User: The target is an Acinetobacter surface-adhesin protein E-like domain-containing protein. Its site is mostly strands, where greasy side chains lie among charged and polar ones. How can a helical minibinder cover that surface and compensate the polar groups that lose their water?

Target sequence: MKGIILISSLLISNLCFGTDWVEVQNKEGNSVQVDMDSVQSISNQKKLAWMRAMKNEDGDLIKSTMHVEVDCSKKTFKNKELIIKTNEEVVFQNSKMNNKTYNPKPDSGAWLILKTLCT

Starting binder, 63 residues: MTEPERFHVELMAMGEKQTRAHRGGKARAAARAGDRRQVRKTARDFIITLARVRRQLAFVILD

This is the structural model for those sequences.
Amino acid sequence: MKGIILISSLLISNLCFGTDWVEVQNKEGNSVQVDMDSVQSISNQKKLAWMRAMKNEDGDLIKSTMHVEVDCSKKTFKNKELIIKTNEEVVFQNSKMNNKTYNPKPDSGAWLILKTLCT
Amino acid sequence: MTEPERFHVELMAMGEKQTRAHRGGKARAAARAGDRRQVRKTARDFIITLARVRRQLAFVILD
């Protein structure tokens, strides 16, 4: 049991390790956050970061966690990985998304994260 | 349709496909065990989960 706890702690720590979740939006209990400790500059204008949306709905926690690439000059967003959990049960995971980039809608959660990362 | 709306639709389509496959396996296991209540619960949980995820991602992308 102690070894399992240690392994579980490492896995949990990877989700919460060295994190600085800053809430950029909360509308009707849907909290949109970015982990400022995860921010990596990959070029002068491009950054990687982990973000998530969390909402407790009827006693169930819905958590959508995304690894995103932003382009601060083009003001674009790209999801590289998406993990969706319901009460810690993974219901969707794709780590090879490489979706098309998009310009976030003004004042959306994604737009606010882009402003936060690119200021 | 705007670019962010198209992105939301595409993201939900991928999520629904994977979620349906996962929930389908659970429903088939319950059916093999003869547990009709669990089959119905699994189907209801899938529908509810998709609706919740759709709303949450819409807030992130569109709102």

Expert: We can follow that step by step, comparing each variant with the working design, the best one so far. All structures and outcomes here come from computation, and none from an experiment.

User: The first step is Phe7Tyr/Gly15Val, in binder helix 1. Phe7 rests against target Asn79, Asn99 and Tyr102, while Gly15 hardly reaches target Phe92. What happens to binding?

Expert: Predicted binding increases greatly. Tyr7 stays against target Asn99 and Tyr102 and hydrogen-bonds to Asn99, while Val15 meets target Ile84 and Phe92. Valine plausibly fills a hydrophobic gap left by glycine, though neither mutation can be credited separately. Both enter the working design.

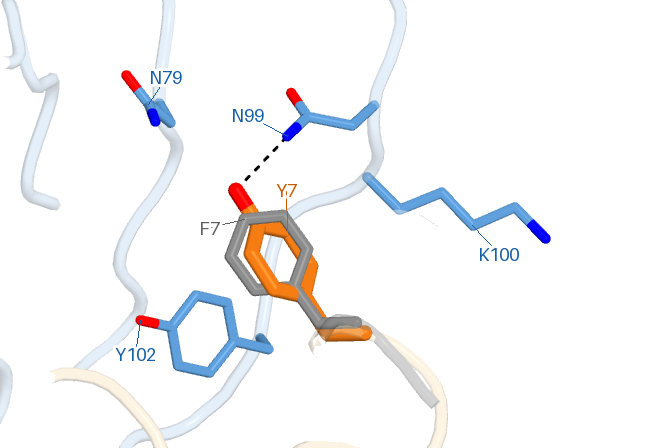
Phe7Tyr, with the old side chain gray, the new one orange, and target Asn79, Asn99, Lys100 and Tyr102 blue. Here and below, any dashes link polar atoms that lie close in one sampled model; the discussion ignores those that don't recur across predictions.

User: In binder helix 2, Gln56 hydrogen-bonds to the target backbone at Ala53, Ile62 and Ser64, and to the Ser64 side chain. How would you classify Gln56Thr?

Expert: As a predicted decrease. Threonine only grazes those residues, probably because it is too short to reach the groups that glutamine's amide engages. Gln56 stays.

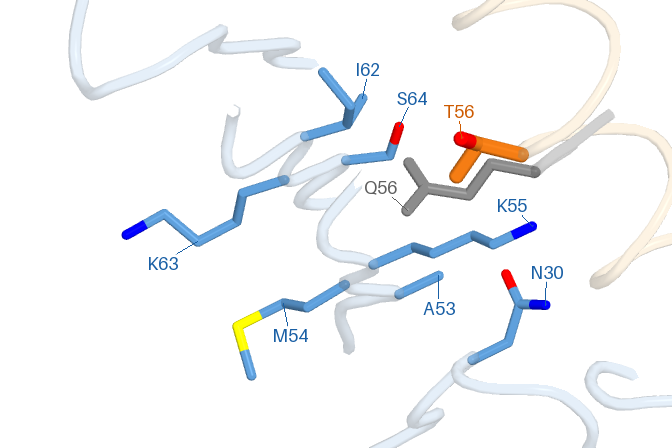
Gln56Thr among target residues including Ala53, Ile62 and Ser64.

User: Binder Leu57, next along, lightly touches target Ser64 and Ile84. Should Leu57Arg bind worse than the working design?

Expert: Yes, it is predicted to, so leucine remains. Arginine reaches target Met66, but binder Gln56 loses its bond to the target's Ser64 backbone, and binder Ile61 leaves target Tyr102. A long, charged side chain may fit poorly in this largely nonpolar spot.

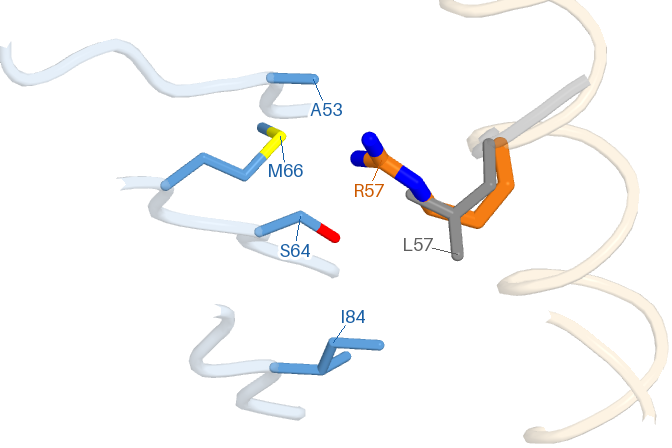
Leu57Arg with target Ala53, Ser64, Met66 and Ile84.

User: Late in helix 2, binder Val60 makes backbone hydrogen bonds with target Gly109 and Ala110. Would Val60Ala be a stronger or weaker candidate?

Expert: Weaker, by prediction, so valine is kept. Those bonds survive, although binder Gln56 loses its bond to the target's Ser64 backbone. The contacts offer no clear explanation; valine's extra bulk may help seat the helix.

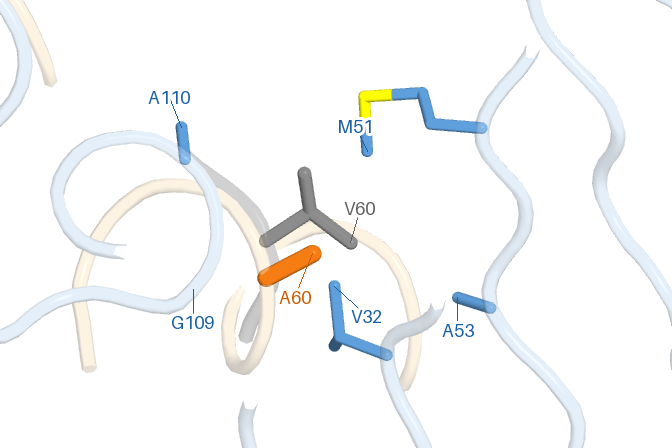
Val60Ala with target Val32, Met51, Ala53, Gly109 and Ala110.

User: Binder Met14, in helix 1, lies on target Phe92 and Met97, and binder Leu62, in helix 2, skims target Lys105 and Ser108. What does Met14Trp/Leu62Arg do?

Expert: Predicted binding stays put, and neither is adopted. Tryptophan keeps target Met97 and trades Phe92 for Asn94 and Asn98, while arginine remains peripheral. The large ring seems to shift contact without improving it.

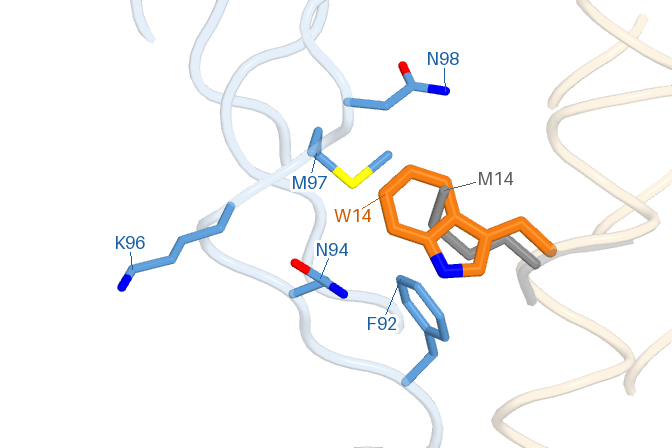
Met14Trp with target Phe92, Asn94, Lys96, Met97 and Asn98.

User: Classify Met14Phe/Thr19Ile. In helix 1, Met14 touches target Phe92 and Met97, and Thr19 hydrogen-bonds to the backbone of target Val91.

Expert: Essentially unchanged in the prediction, so the working design stands. Phe14 keeps methionine's partners and adds target Asn94. Ile19 gives up the hydrogen bond and leans on target Phe92, while binder Val15 loses target Ile84. Gains and losses may cancel.

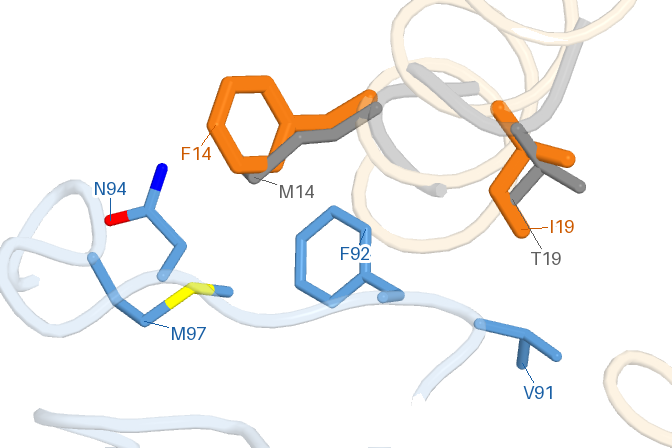
Met14Phe/Thr19Ile with target Val91, Phe92, Asn94 and Met97.

User: In helix 2, binder Arg52 forms salt bridges with target Glu57, Asp58 and Asp60 and touches Ile62. Binder Phe59 lies against target Lys27 and Asn30. Should Arg52Met/Phe59Tyr bind worse?

Expert: No, it is expected to bind about equally. Met52 loses the salt bridges but still contacts target Glu57, Asp60 and Ile62. Tyr59 adds hydrogen bonds to target Glu28 and, backbone to backbone, Gly109. These may compensate, or the bridges may contribute little. Neither mutation is kept.

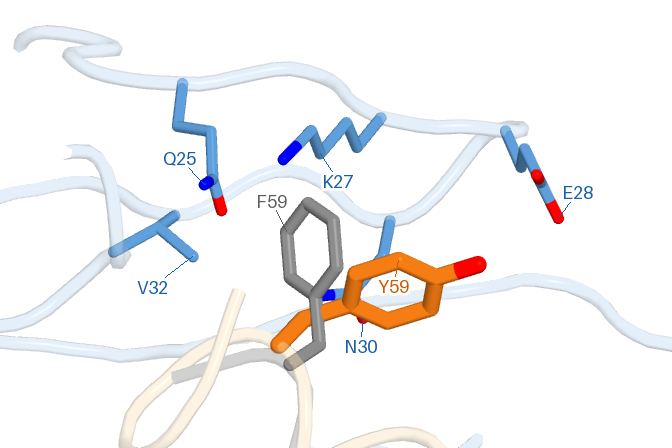
Phe59Tyr with target Gln25, Lys27, Glu28, Asn30 and Val32.

User: Would Arg52Tyr alone, replacing the arginine at that acidic patch, be stronger or weaker?

Expert: Neither; it is modelled as equivalent, and arginine stays. Tyrosine lies against target Glu57 and Ile62 and hydrogen-bonds to Asp58, suggesting that a positive charge is dispensable here.

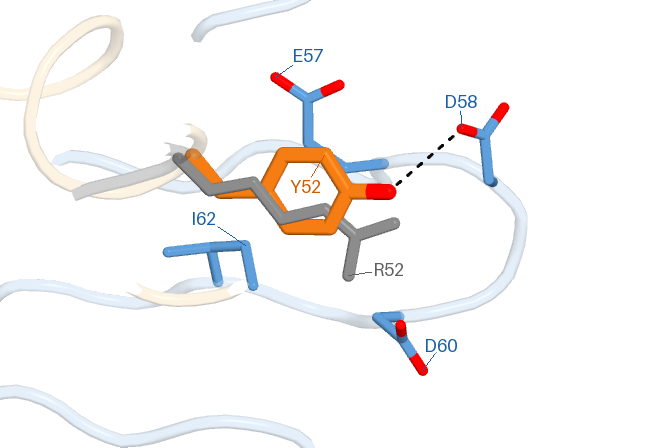
Arg52Tyr with target Glu57, Asp58, Asp60 and Ile62.

User: And what happens if Arg52Glu replaces the same salt-bridging arginine?

Expert: Computed binding decreases, so the mutation is dropped. Glutamate touches target Asp60 and Ile62 but brings negative charge close to Glu57 and Asp60. Repulsion would explain why reversing the charge hurts when removing it is tolerated.

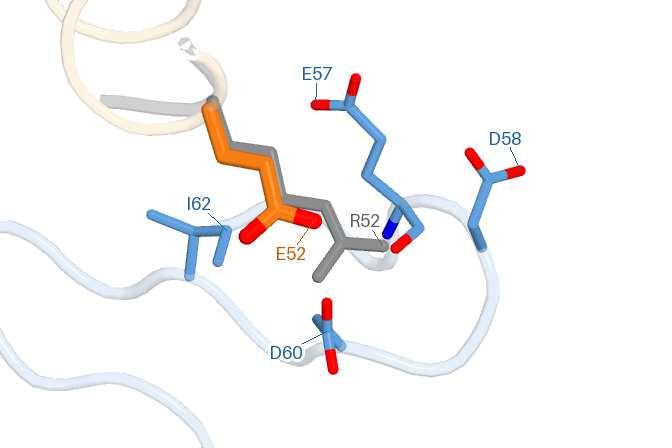
Arg52Glu with target Glu57, Asp58, Asp60 and Ile62.

User: How would you classify Arg52Lys/Phe59Asp, which replaces both that arginine and the ring lying on target Lys27 and Asn30?

Expert: Predicted binding is about unchanged, and neither carries forward. Lys52 retains a salt bridge to target Asp60 and contact with Glu57 and Ile62. Asp59 loses the ring's packing but gains a backbone hydrogen bond with target Gly109. Lysine apparently covers enough of arginine's role.

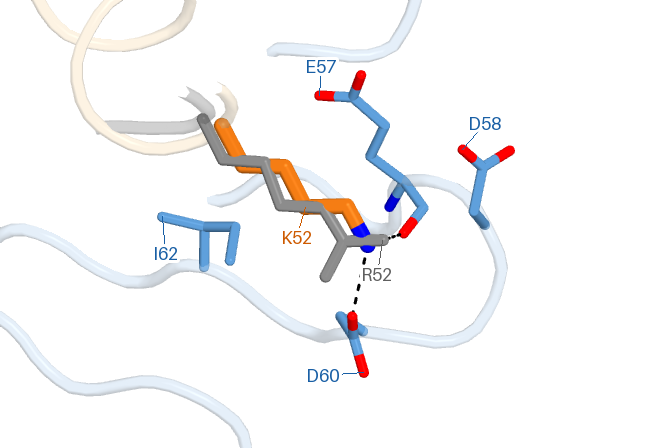
Arg52Lys with target Glu57, Asp58, Asp60 and Ile62.

User: Back in helix 1, binder Thr19 bonds to the backbone of target Val91. Should Thr19Met bind worse?

Expert: No, it is predicted to bind better, and it joins the working design. Methionine exchanges the hydrogen bond for packing against target Val91. Binder His22 also settles on that valine, binder Thr49 meets target Thr86, and binder Asp63 forms a salt bridge with target Lys27. Covering the valine may be worth more than a hydrogen bond that water could also supply.

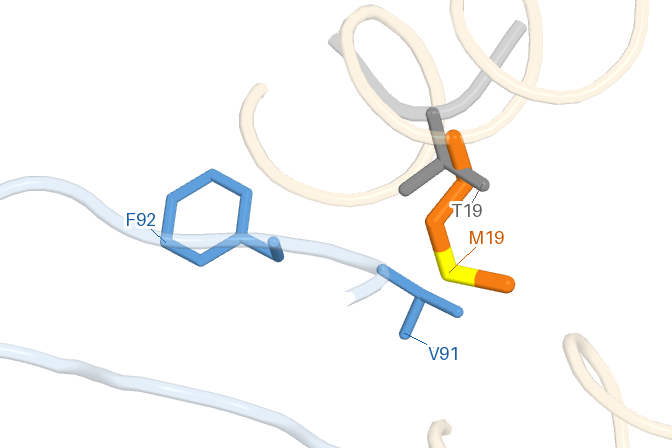
Thr19Met with target Val91 and Phe92.

User: Binder Phe59 now touches target Gln25, Lys27, Asn30 and Val32. Is Phe59Asp alone a stronger or weaker candidate?

Expert: It looks equivalent in the prediction, so phenylalanine stays. Aspartate hydrogen-bonds to target Asn30, and its backbone to Gly109. Polar contacts seem able to stand in for ring packing here.

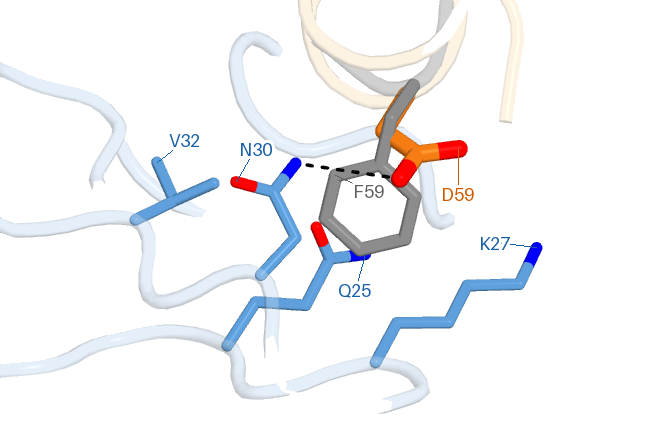
Phe59Asp with target Gln25, Lys27, Asn30 and Val32.

User: Binder Met19 rests on target Val91. What happens with Met19Leu?

Expert: Modelled binding holds steady, and methionine is retained. Leucine also covers target Val91, which may be the feature that matters. The earlier isoleucine, tried alongside another mutation, contacts target Phe92 instead.

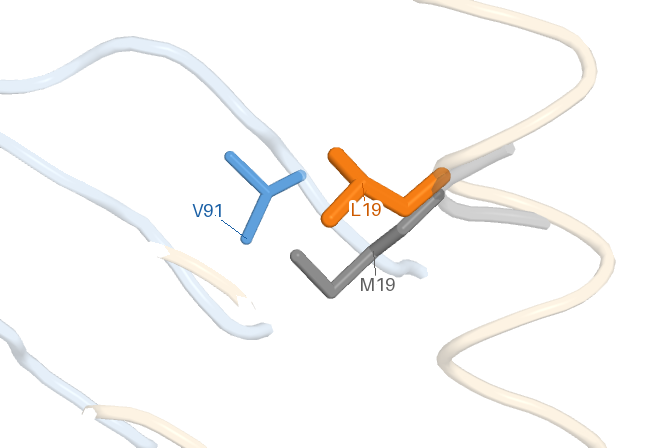
Met19Leu beside target Val91.

User: In helix 1, binder Leu11 now only brushes target Leu82 and Met97. Classify Leu11Met.

Expert: No real change is predicted, so leucine stays. Methionine fits against target Asn79 and Leu82, and binder Tyr7 gains hydrogen bonds to that asparagine, while binder Thr49 loses target Thr86. Added contacts evidently need not improve a design.

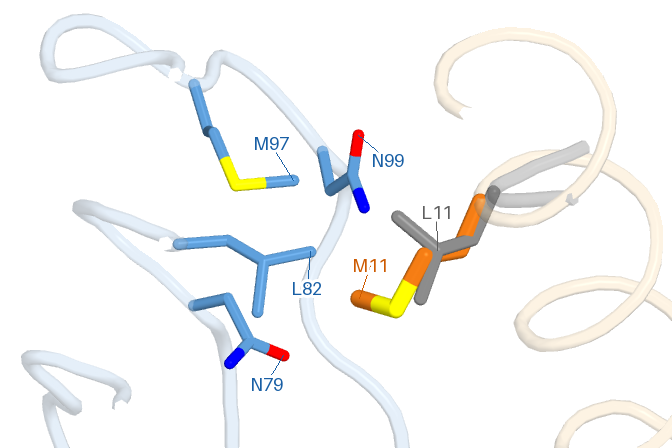
Leu11Met with target Asn79, Leu82, Met97 and Asn99.

User: Binder Tyr7 currently leans on target Tyr102. Should Tyr7Arg bind worse?

Expert: No, about the same is expected, and tyrosine remains. Arginine lies along target Lys100 and Tyr102. Its long side chain may supply enough packing to offset sitting near the lysine's positive charge.

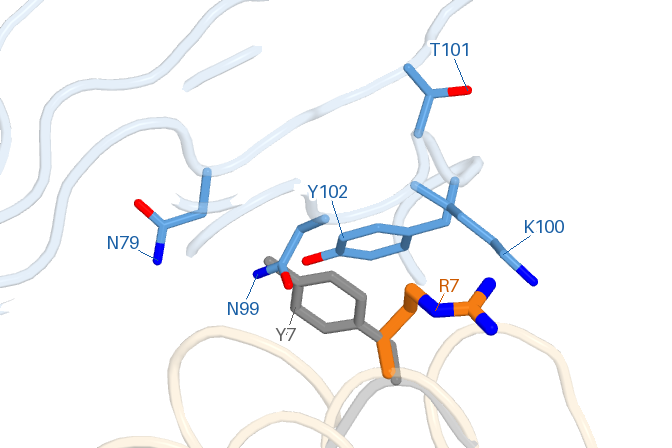
Tyr7Arg with target Asn79, Asn99, Lys100, Thr101 and Tyr102.

User: Early in helix 1, binder Glu3 touches target Tyr102 and hydrogen-bonds to the Asn103 backbone. Would Glu3Lys be stronger or weaker?

Expert: Neither, according to the prediction, so glutamate stays. Lysine loses the hydrogen bond but still touches target Tyr102, suggesting that the sign of the charge matters little here.

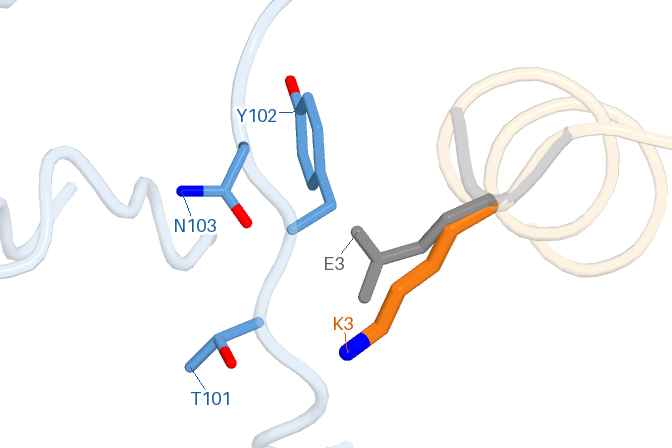
Glu3Lys with target Thr101, Tyr102 and Asn103.

User: Binder Arg23, in helix 1, pairs with target Glu89 in the starting design but has no stable partner in the working design. What does Arg23Tyr do?

Expert: Predicted binding increases, and Tyr23 enters the working design. Its ring settles against target Val91, probably extending the cover provided by binder Met19 and His22. The gain comes despite binder Arg52 losing its salt bridge to target Glu57.

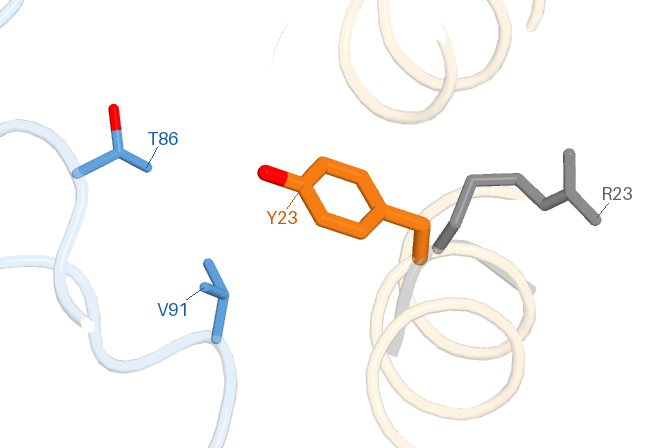
Arg23Tyr with target Thr86 and Val91.

User: Classify Met14Pro/Arg52Lys. Binder Met14 lies on target Phe92 and Met97, and binder Arg52 still bridges to target Asp58 and Asp60.

Expert: Computed binding is about unchanged, and neither is adopted. Proline scarcely reaches target Phe92, while lysine keeps the bridge to target Asp60. Proline usually strains a helix, and the contacts do not explain why it is tolerated.

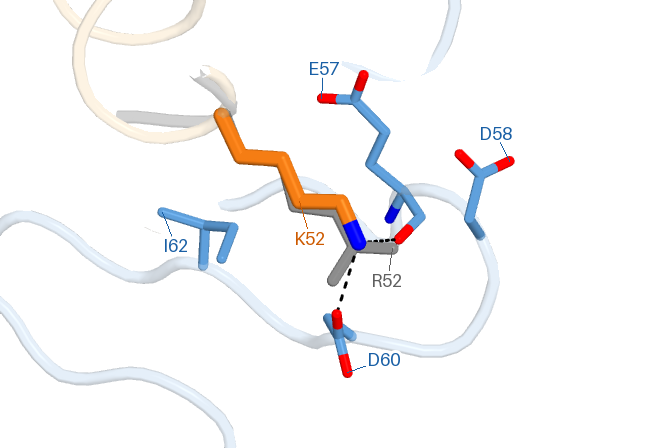
Arg52Lys with target Glu57, Asp58, Asp60 and Ile62.

User: Which design comes out best overall?

Expert: The one carrying Phe7Tyr/Gly15Val/Thr19Met/Arg23Tyr. It is predicted to bind far better than the start, and its interface is modelled with confidence.

Final sequence: MTEPERYHVELMAMVEKQMRAHYGGKARAAARAGDRRQVRKTARDFIITLARVRRQLAFVILD

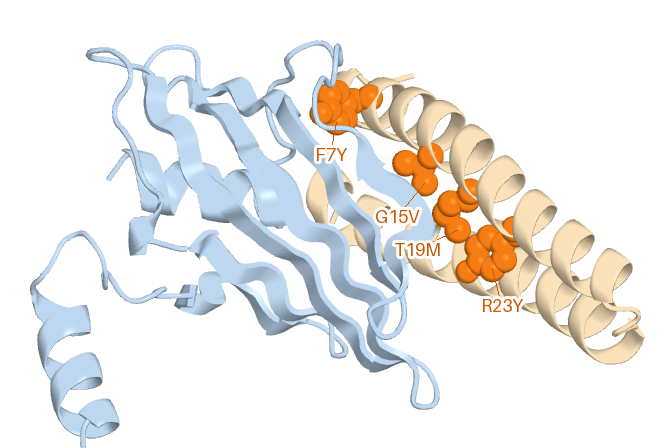
The final complex, with the target pale blue, the binder pale orange and side chains that differ from the start as orange spheres.

User: So what does this target want from a binder?

Expert: The predictions favor nonpolar cover over the target's Ile84, Val91 and Phe92. Binder helix 1 supplies it with valine at 15, methionine or leucine at 19 and tyrosine at 23, although the valine's benefit is seen only together with Tyr7. On helix 2, they favor glutamine at 56 to hydrogen-bond with the target's strands, leucine over arginine at 57, and valine over alanine at 60.

Binder positions 3, 7, 11, 14 and 59 appear more forgiving. Position 52, facing the target's Glu57, Asp58 and Asp60, accepts positive or sizeable neutral side chains. The predictions argue against a negative charge there, against shortening the side chains at 56 or 60, and against a bulky charged residue at 57.